The target is the nucleoid-associated protein EIO64_14425, from the Terrabacteria group.

Target sequence: MGYSARRGFTNGSMKMTGAQRQAEMQARIQQMQEQVNAAQEAVEAQEFTASVGGGVVEAKVNGKKEVLAVTIKPEAVDPEDVEMLQDLVVSAVNEALRQAGEAMDKSIEQATGGLDLGAFGL

Starting minibinder sequence: SEPPFSLEGLENLFRYMLETFEAGGGNRYALAPNIKILRALIADAPDRPEWRDLRRRMERTLAELEAELRR

The two are predicted to dock like this:
Amino acid sequence: MGYSARRGFTNGSMKMTGAQRQAEMQARIQQMQEQVNAAQEAVEAQEFTASVGGGVVEAKVNGKKEVLAVTIKPEAVDPEDVEMLQDLVVSAVNEALRQAGEAMDKSIEQATGGLDLGAFGL
Amino acid sequence: SEPPFSLEGLENLFRYMLETFEAGGGNRYALAPNIKILRALIADAPDRPEWRDLRRRMERTLAELEAELRR
Repeated sequence: MGYSARRGFTNGSMKMTGAQRQAEMQARIQQMQEQVNAAQEAVEAQEFTASVGGGVVEAKVNGKKEVLAVTIKPEAVDPEDVEMLQDLVVSAVNEALRQAGEAMDKSIEQATGGLDLGAFGL
Repeated sequence: SEPPFSLEGLENLFRYMLETFEAGGGNRYALAPNIKILRALIADAPDRPEWRDLRRRMERTLAELEAELRR
């Protein structure tokens, strides 16, 4: 009957020392930061596109929230109603920026959702 | 009960967390992860007199990060 999990195997080998626990927590903190950095960089390299006015104005941004392009079809241009064109451009850019922000939030959330800092007895 | 870290050990973890956050640029995208880490560290800090200074500093930092996240 040598199967007792309560024999010497549960004593010192199953219980982490304070120094071991600190070192493992430091490693998890570093891992969390590295995963956040990687997730951020991945989204920063992506592009996001939005169209308004049935497709007559399109904006493209990257995950750094930089506007890369605005494409305007001739039918969106009315010299007697410049304010409408301005509104379409603002709408397209803001929607593309909103998509980039949402992608960043989801990427960071996914990157940190797998880390369990409570495993150290918290 | 016995805390999983000594007072010195927890202070070292708190300092390490902050140094790691700063090394990553301290940017807005890292706020939520650092809040998560700090909350875990605060939960580990006993509510006892010898821990009062450290716990108070950690709670202040948490409040600052949470306020930054809301901006």

All structures here are computed, so every effect on binding is a prediction rather than a measurement.

## Trial 1: G24A + K36Y

Mutating the starting binder by G24A + K36Y leaves predicted binding essentially unchanged. In helix 1, A24 only grazes target N37. In helix 2, tyrosine gives up the hydrogen bond from K36 to the backbone of target T112 and finds no steady partner. Binder P33 also loses target I108, while binder I37 and A40 lose target L117. These losses do not show in the outcome, and the starting design remains the running best.

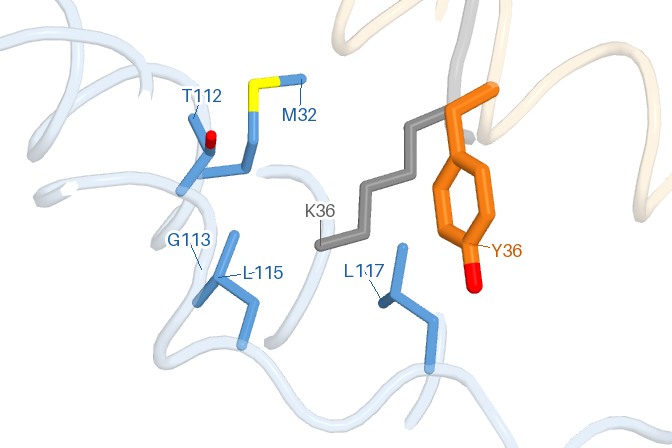
K36Y near target M32, T112, L115 and L117, with the old side chain gray, the new one orange and target residues blue. The close-ups each come from a single predicted structure, whose polar contacts are dashed; the description keeps to bonds found in a majority of the models.

## Trial 2: G9E + L41F

With G9E + L41F, the modelled interface improves. In helix 1, G9 hardly reached target Q22, whereas glutamate lies against target G18 and Q22 and hydrogen-bonds to the backbone of A19. In helix 2, L41 had no steady contact, and the larger phenylalanine brushes target M25 and I29. Binder I37 gains target L115, although binder F5 and P33 shed some packing. Longer reach at either mutated position could explain the gain, and both mutations enter the running best.

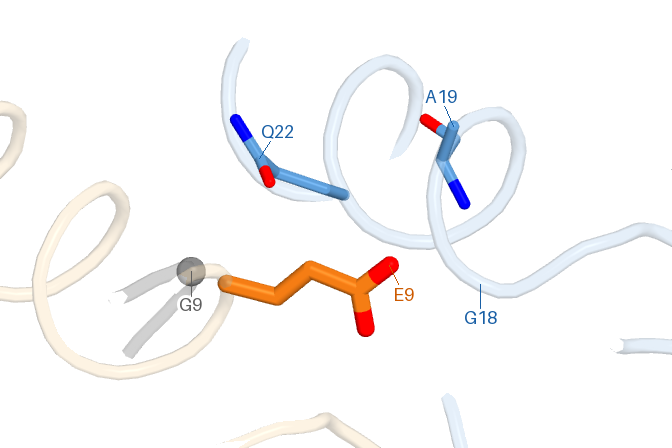
G9E beside target G18, A19 and Q22.

## Trial 3: F5Y + K36R

The pair F5Y + K36R is expected to bind about as well as the running best. In the binder's N-terminal loop, tyrosine retains the ring's packing on target R21 but loses Q22. Arginine at 36 exchanges packing on target L117 for hydrogen bonds to T112, including its backbone. Both mutations preserve the general character of the side chain, which may explain the tolerance. Neither is kept.

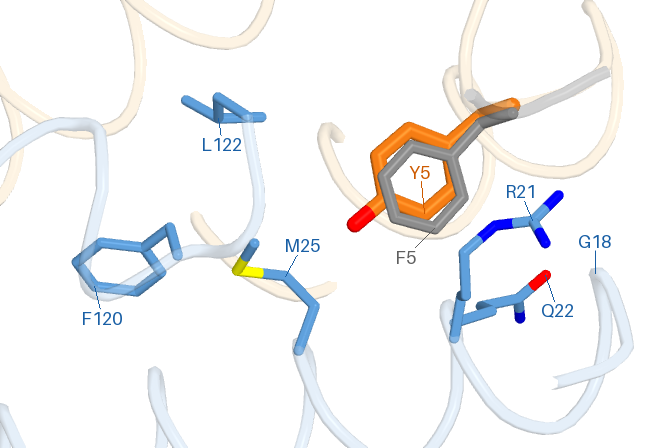
F5Y among target R21, Q22, M25, F120 and L122.

## Trial 4: N27L + F41M

Predicted binding is reduced by N27L + F41M. Binder N27, in the loop between helices 1 and 2, hydrogen-bonds to target Q40. Leucine has no polar group for this and merely skims target N37 and Q40. Methionine at 41 moves from light contact with target M25 and I29 to packing on F120, and binder I37 loses target L115. The missing hydrogen bond is a plausible cost, but the two mutations cannot be judged separately. Both are discarded.

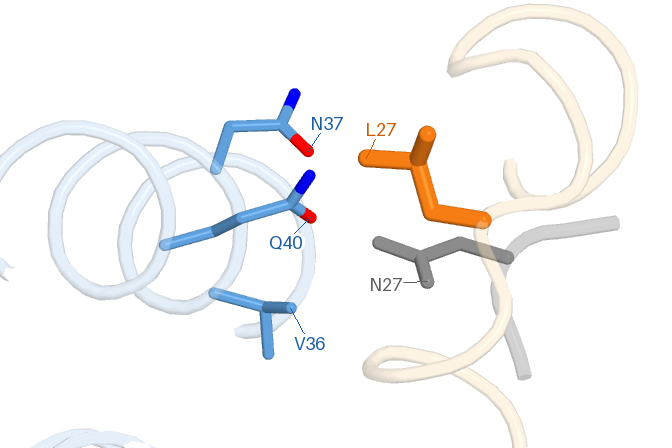
N27L beside target V36, N37 and Q40.

## Trial 5: F5K

F5K is expected to reduce affinity sharply. The phenylalanine rests on target R21 and Q22, whereas lysine makes only glancing contact with R21, G121 and L122. Binder P4 loses its backbone hydrogen bond to target R21, and binder L13 loses target Q26. New contacts, including a salt bridge from binder E9 to target R21, do not compensate. Since tyrosine was tolerated, this site probably favors a flat ring over a flexible positive side chain beside the target's arginine. F5 stays.

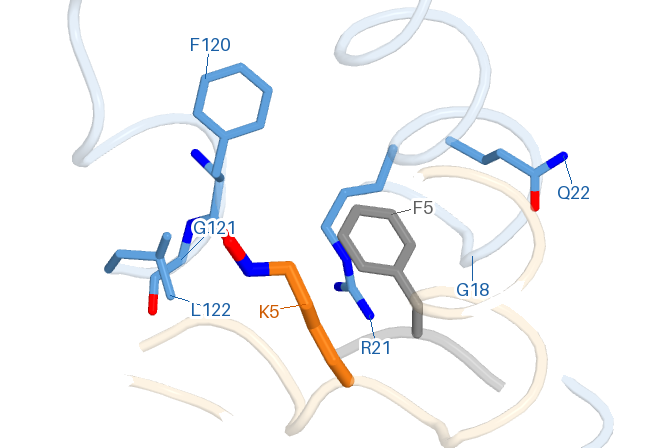
F5K near target R21, Q22, F120, G121 and L122.

## Trial 6: Y16D + Y29F

The design carrying Y16D + Y29F is expected to be a far weaker binder. In the running best, Y16 of helix 1 covers target Q26 and I29 and hydrogen-bonds to Q30, while Y29 of helix 2 sits against target Q40, M104 and I108. The mutant cannot be placed reliably on the target, so its contacts are unknown. Aspartate might put a charge near nonpolar target I29, and phenylalanine removes a hydroxyl, but neither can be singled out. Both tyrosines are retained.

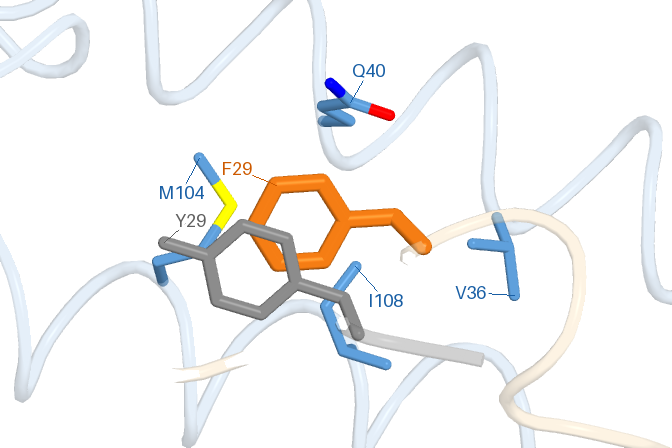
Y29F near target V36, Q40, M104 and I108.

## Trial 7: P4A

P4A improves predicted binding. This residue in the binder's N-terminal loop keeps its backbone hydrogen bond to target R21 and now also packs against target G121. Proline restricts the backbone, so alanine may let the loop settle closer to the target's C-terminal tail. The mutation joins G9E and L41F in the running best.

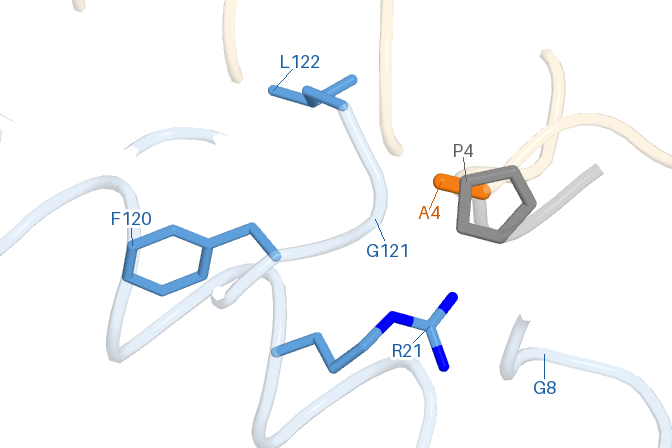
P4A near target R21, F120, G121 and L122.

## Trial 8: A4T + L13K

After A4T + L13K, the modelled interface deteriorates severely. Beforehand, binder A4 contacts target R21 and G121, and L13 in helix 1 nestles against target Q22, M25 and Q26. Afterward, no dependable binding arrangement emerges. Burying a lysine charge against methionine would be costly, although the branched threonine could also disturb the loop. The running best stands.

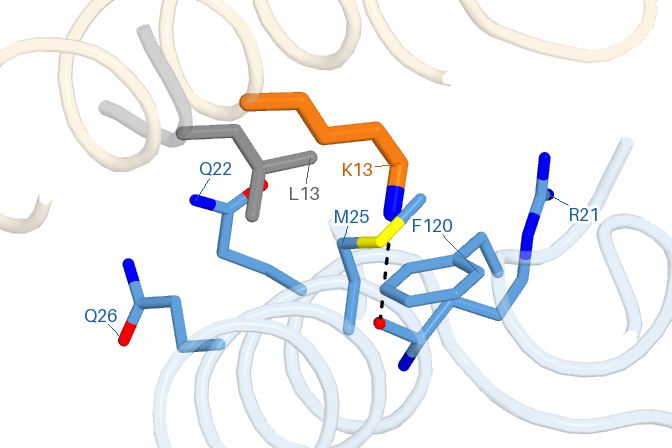
L13K among target R21, Q22, M25, Q26 and F120.

## Trial 9: T20I + G24N

T20I + G24N is expected to enhance affinity. Both positions lie toward the end of binder helix 1. Isoleucine packs on target I29 and Q33 as threonine did, but offers a larger, wholly nonpolar surface. Asparagine replaces a glycine that had no steady contact, leaning on target Q33 and hydrogen-bonding to N37. The pair appears to match nonpolar with nonpolar and amide with amide, though each mutation's share is unknown. Both are carried forward.

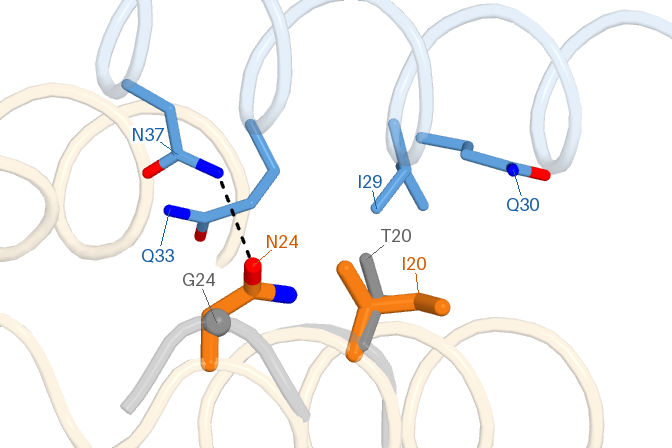
T20I + G24N facing target I29, Q30, Q33 and N37.

## Trial 10: E9L

Predicted binding falls steeply with E9L. In the current running best, binder E9 packs on target G18 and forms a salt bridge with R21. Leucine packs on target R21 and Q22 but cannot pair with a charge. Although binder F5 gains target M25, binder A4, F5 and L13 lose target G121, L122 and Q26, respectively. The acidic group therefore seems to help seat this whole end of the binder, and E9 is kept.

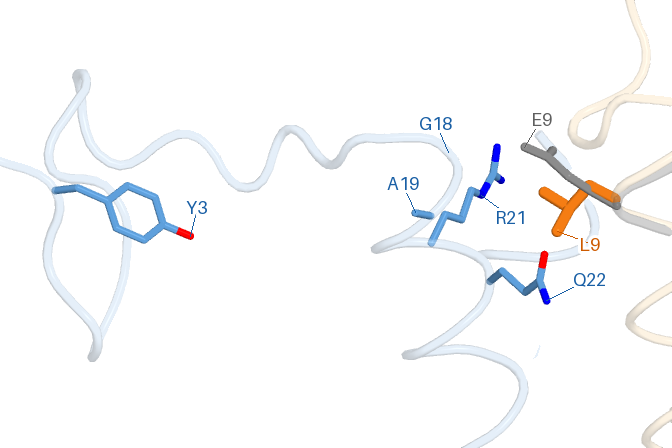
E9L near target G18, A19, R21 and Q22.

## Trial 11: E22A

E22A makes no appreciable difference to predicted binding. Neither glutamate nor alanine at this position in binder helix 1 has a steady target contact, and both suit a helix, so there is little to gain or lose. The mutation is not adopted.

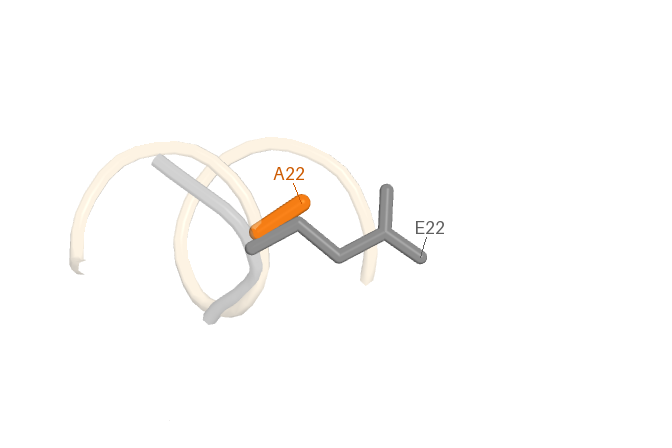
E22A, with no target residue close enough to be drawn.

## Trial 12: L13V + L65F

The L13V + L65F variant is on a par with the running best by the score. The shorter valine still packs on target Q22 and M25 but no longer reaches Q26. Binder F5 gains target M25 and binder M17 gains target I29, perhaps offsetting that loss. Position 65, in binder helix 3, has no steady target contact with either side chain. Neither mutation is retained.

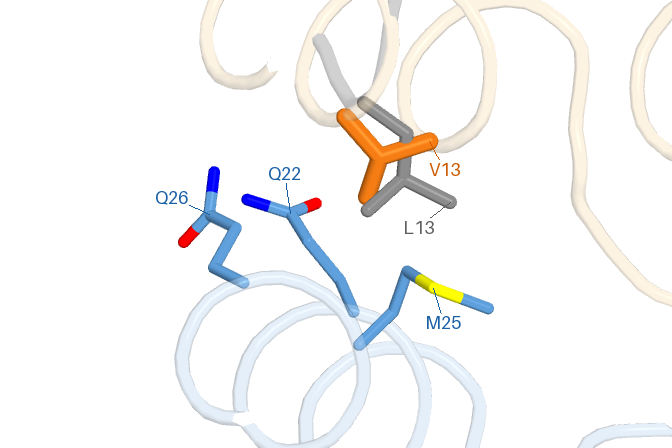
L13V against target Q22, M25 and Q26.

## Trial 13: L13V + W51Y

Combining L13V + W51Y gives what is expected to be a weaker binder. The contacts around valine shift as in trial 12, but binder F5 also loses target F120. Position 51 in binder helix 3 has no steady target contact before or after, so the contacts offer no clear explanation. Because L13V was tolerated earlier, suspicion falls on W51Y, possibly through the binder's own fold. The pair is dropped.

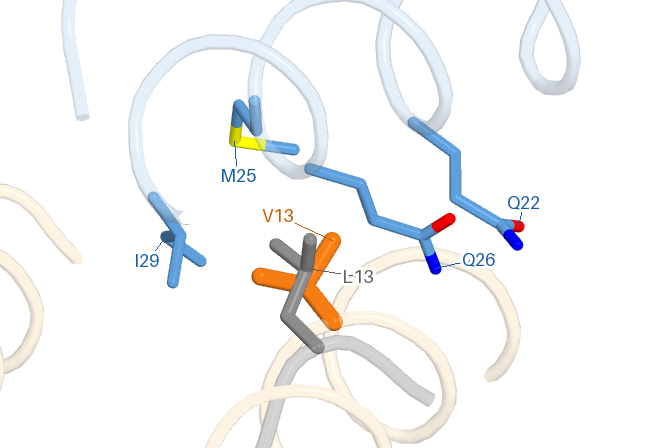
L13V near target Q22, M25, Q26 and I29.

## Trial 14: L13V + A32P

Predicted binding holds roughly steady with L13V + A32P. Valine again keeps target Q22 and M25 and loses Q26. Position 32 in binder helix 2 makes no steady target contact, though nearby binder A30 gains target V36. Binder F5 loses target F120 here too, so that loss alone is unlikely to explain trial 13. The running best is unchanged.

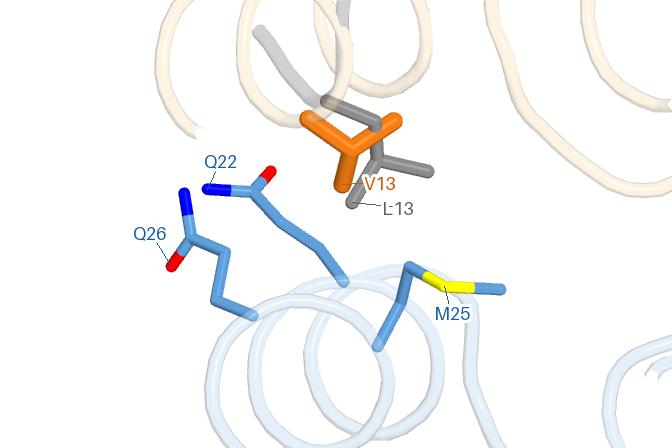
L13V beside target Q22, M25 and Q26.

## Trial 15: L13V + P33A

The modelled interface deteriorates greatly with L13V + P33A. Valine behaves as before. In binder helix 2, P33 packs on target M32 and T112, whereas alanine makes only faint contact with these and V36. Binder A4, F5 and Y16 also lose target G121, F120 and I29, respectively. With L13V tolerated in two other pairings, P33A is the likely cause: the proline ring may both fill this patch and help position the helix. Neither mutation is kept.

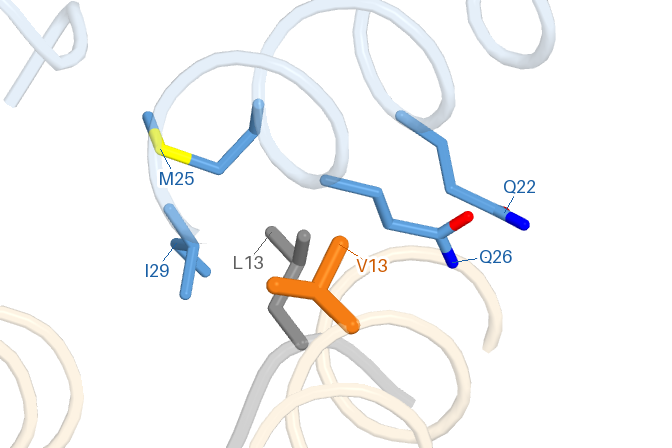
L13V alongside target Q22, M25, Q26 and I29.

## Trial 16: E2Y + P3V

E2Y + P3V, in the binder's N-terminal loop, lowers predicted binding. E2 lightly touches target R7, while tyrosine finds no steady partner. Valine trades the backbone hydrogen bond between P3 and target R7 for packing on target R21, and binder A4 loses target G121. The loop appears to shift to a less favorable position, through either mutation or both. The running best keeps E2 and P3.

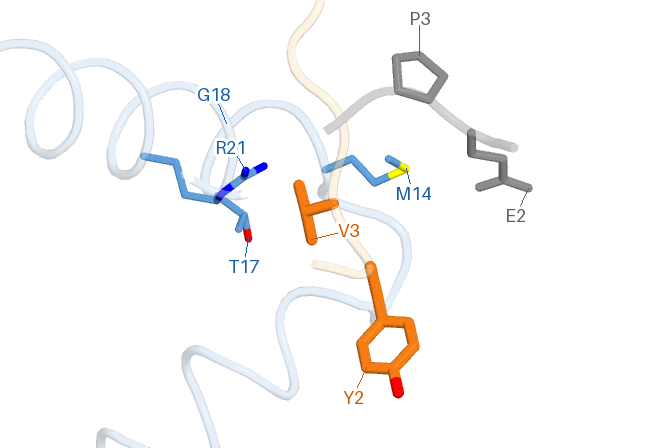
E2Y + P3V near target M14, T17, G18 and R21, with the old binder laid onto the new pose.

## Trial 17: Y16S

Y16S leaves the expected affinity about the same. Serine loses the tyrosine's packing on target I29 and its hydrogen bond to Q30, but stays against target Q26 and hydrogen-bonds to it. Binder M17 and I37 pick up target I29, and binder I20 picks up target Q30, apparently covering for the missing ring. Tyrosine is thus dispensable in this background, suggesting that trial 6 reflected the aspartate, Y29F or their combination. Y16S is not adopted.

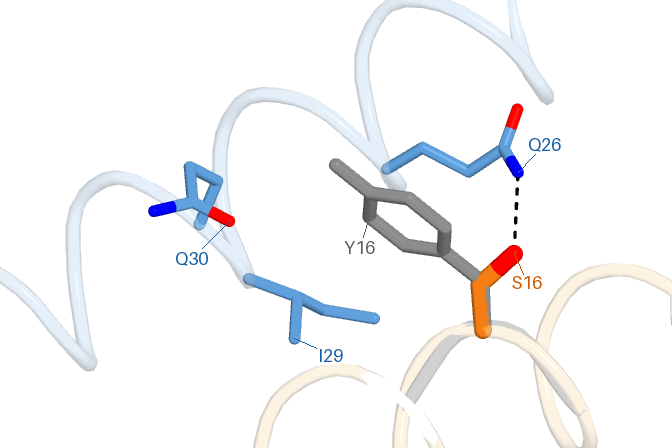
Y16S facing target Q26, I29 and Q30.

## Trial 18: A32P

With A32P alone, predicted binding is essentially unchanged. Neither side chain has a steady target contact, and the position is early in binder helix 2, where proline is generally easier to accommodate. This agrees with trial 14, and the running best stands.

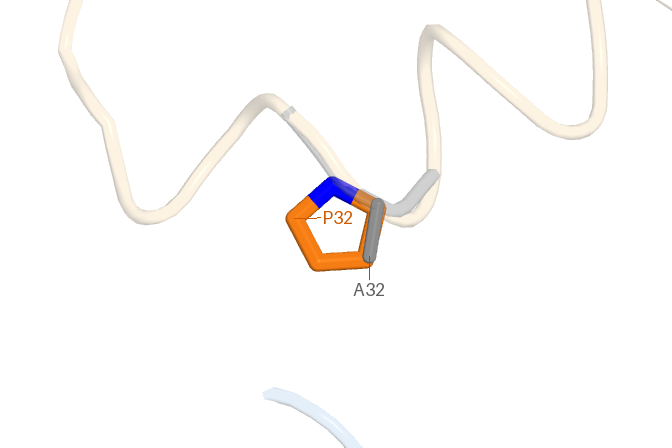
A32P, with no target residue near enough to be drawn.

## What the target favors

The best design overall comes from trial 9 and carries P4A + G9E + T20I + G24N + L41F. It has a confidently modelled interface and is expected to be a much stronger binder than the starting design.

Final sequence: SEPAFSLEELENLFRYMLEIFEANGGNRYALAPNIKILRAFIADAPDRPEWRDLRRRMERTLAELEAELRR

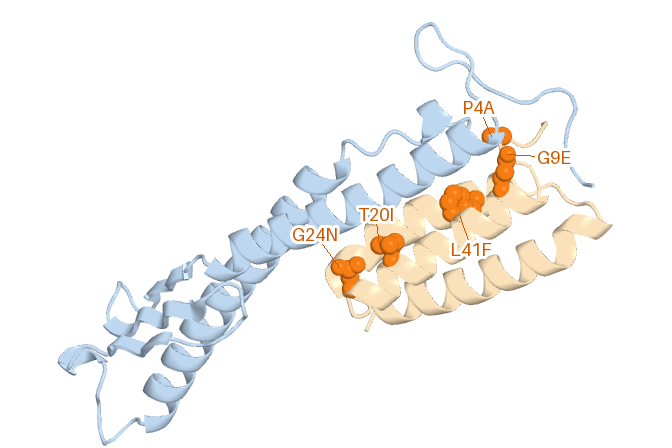
The final complex, with the target pale blue, the binder pale orange and side chains that differ from the start as orange spheres.

Around target R21, the predictions favor an acidic side chain at binder position 9, an aromatic ring at 5 and a small alanine at 4. Binder F5 also packs on target F120 and L122, while the backbone at positions 3 and 4 hydrogen-bonds to target R7 and R21.

Along the target helix, they favor nonpolar residues facing M25 and I29: leucine or valine at binder 13, isoleucine at 20 and phenylalanine at 41. Asparagines at binder 24 and 27 suit the amides of target N37 and Q40. Support for these choices comes from paired mutations. In helix 2, the predictions favor keeping P33 against target M32 and T112, with Y29 covering target Q40, M104 and I108. Binder positions 16, 22, 32 and 36 allow some variation.

The clearest changes to avoid are lysine at binder 5, leucine at 9 and probably alanine at 33. Lysine at 13, aspartate at 16, leucine at 27 and tyrosine at 51 also warrant caution, although each accompanied another mutation when predicted binding fell.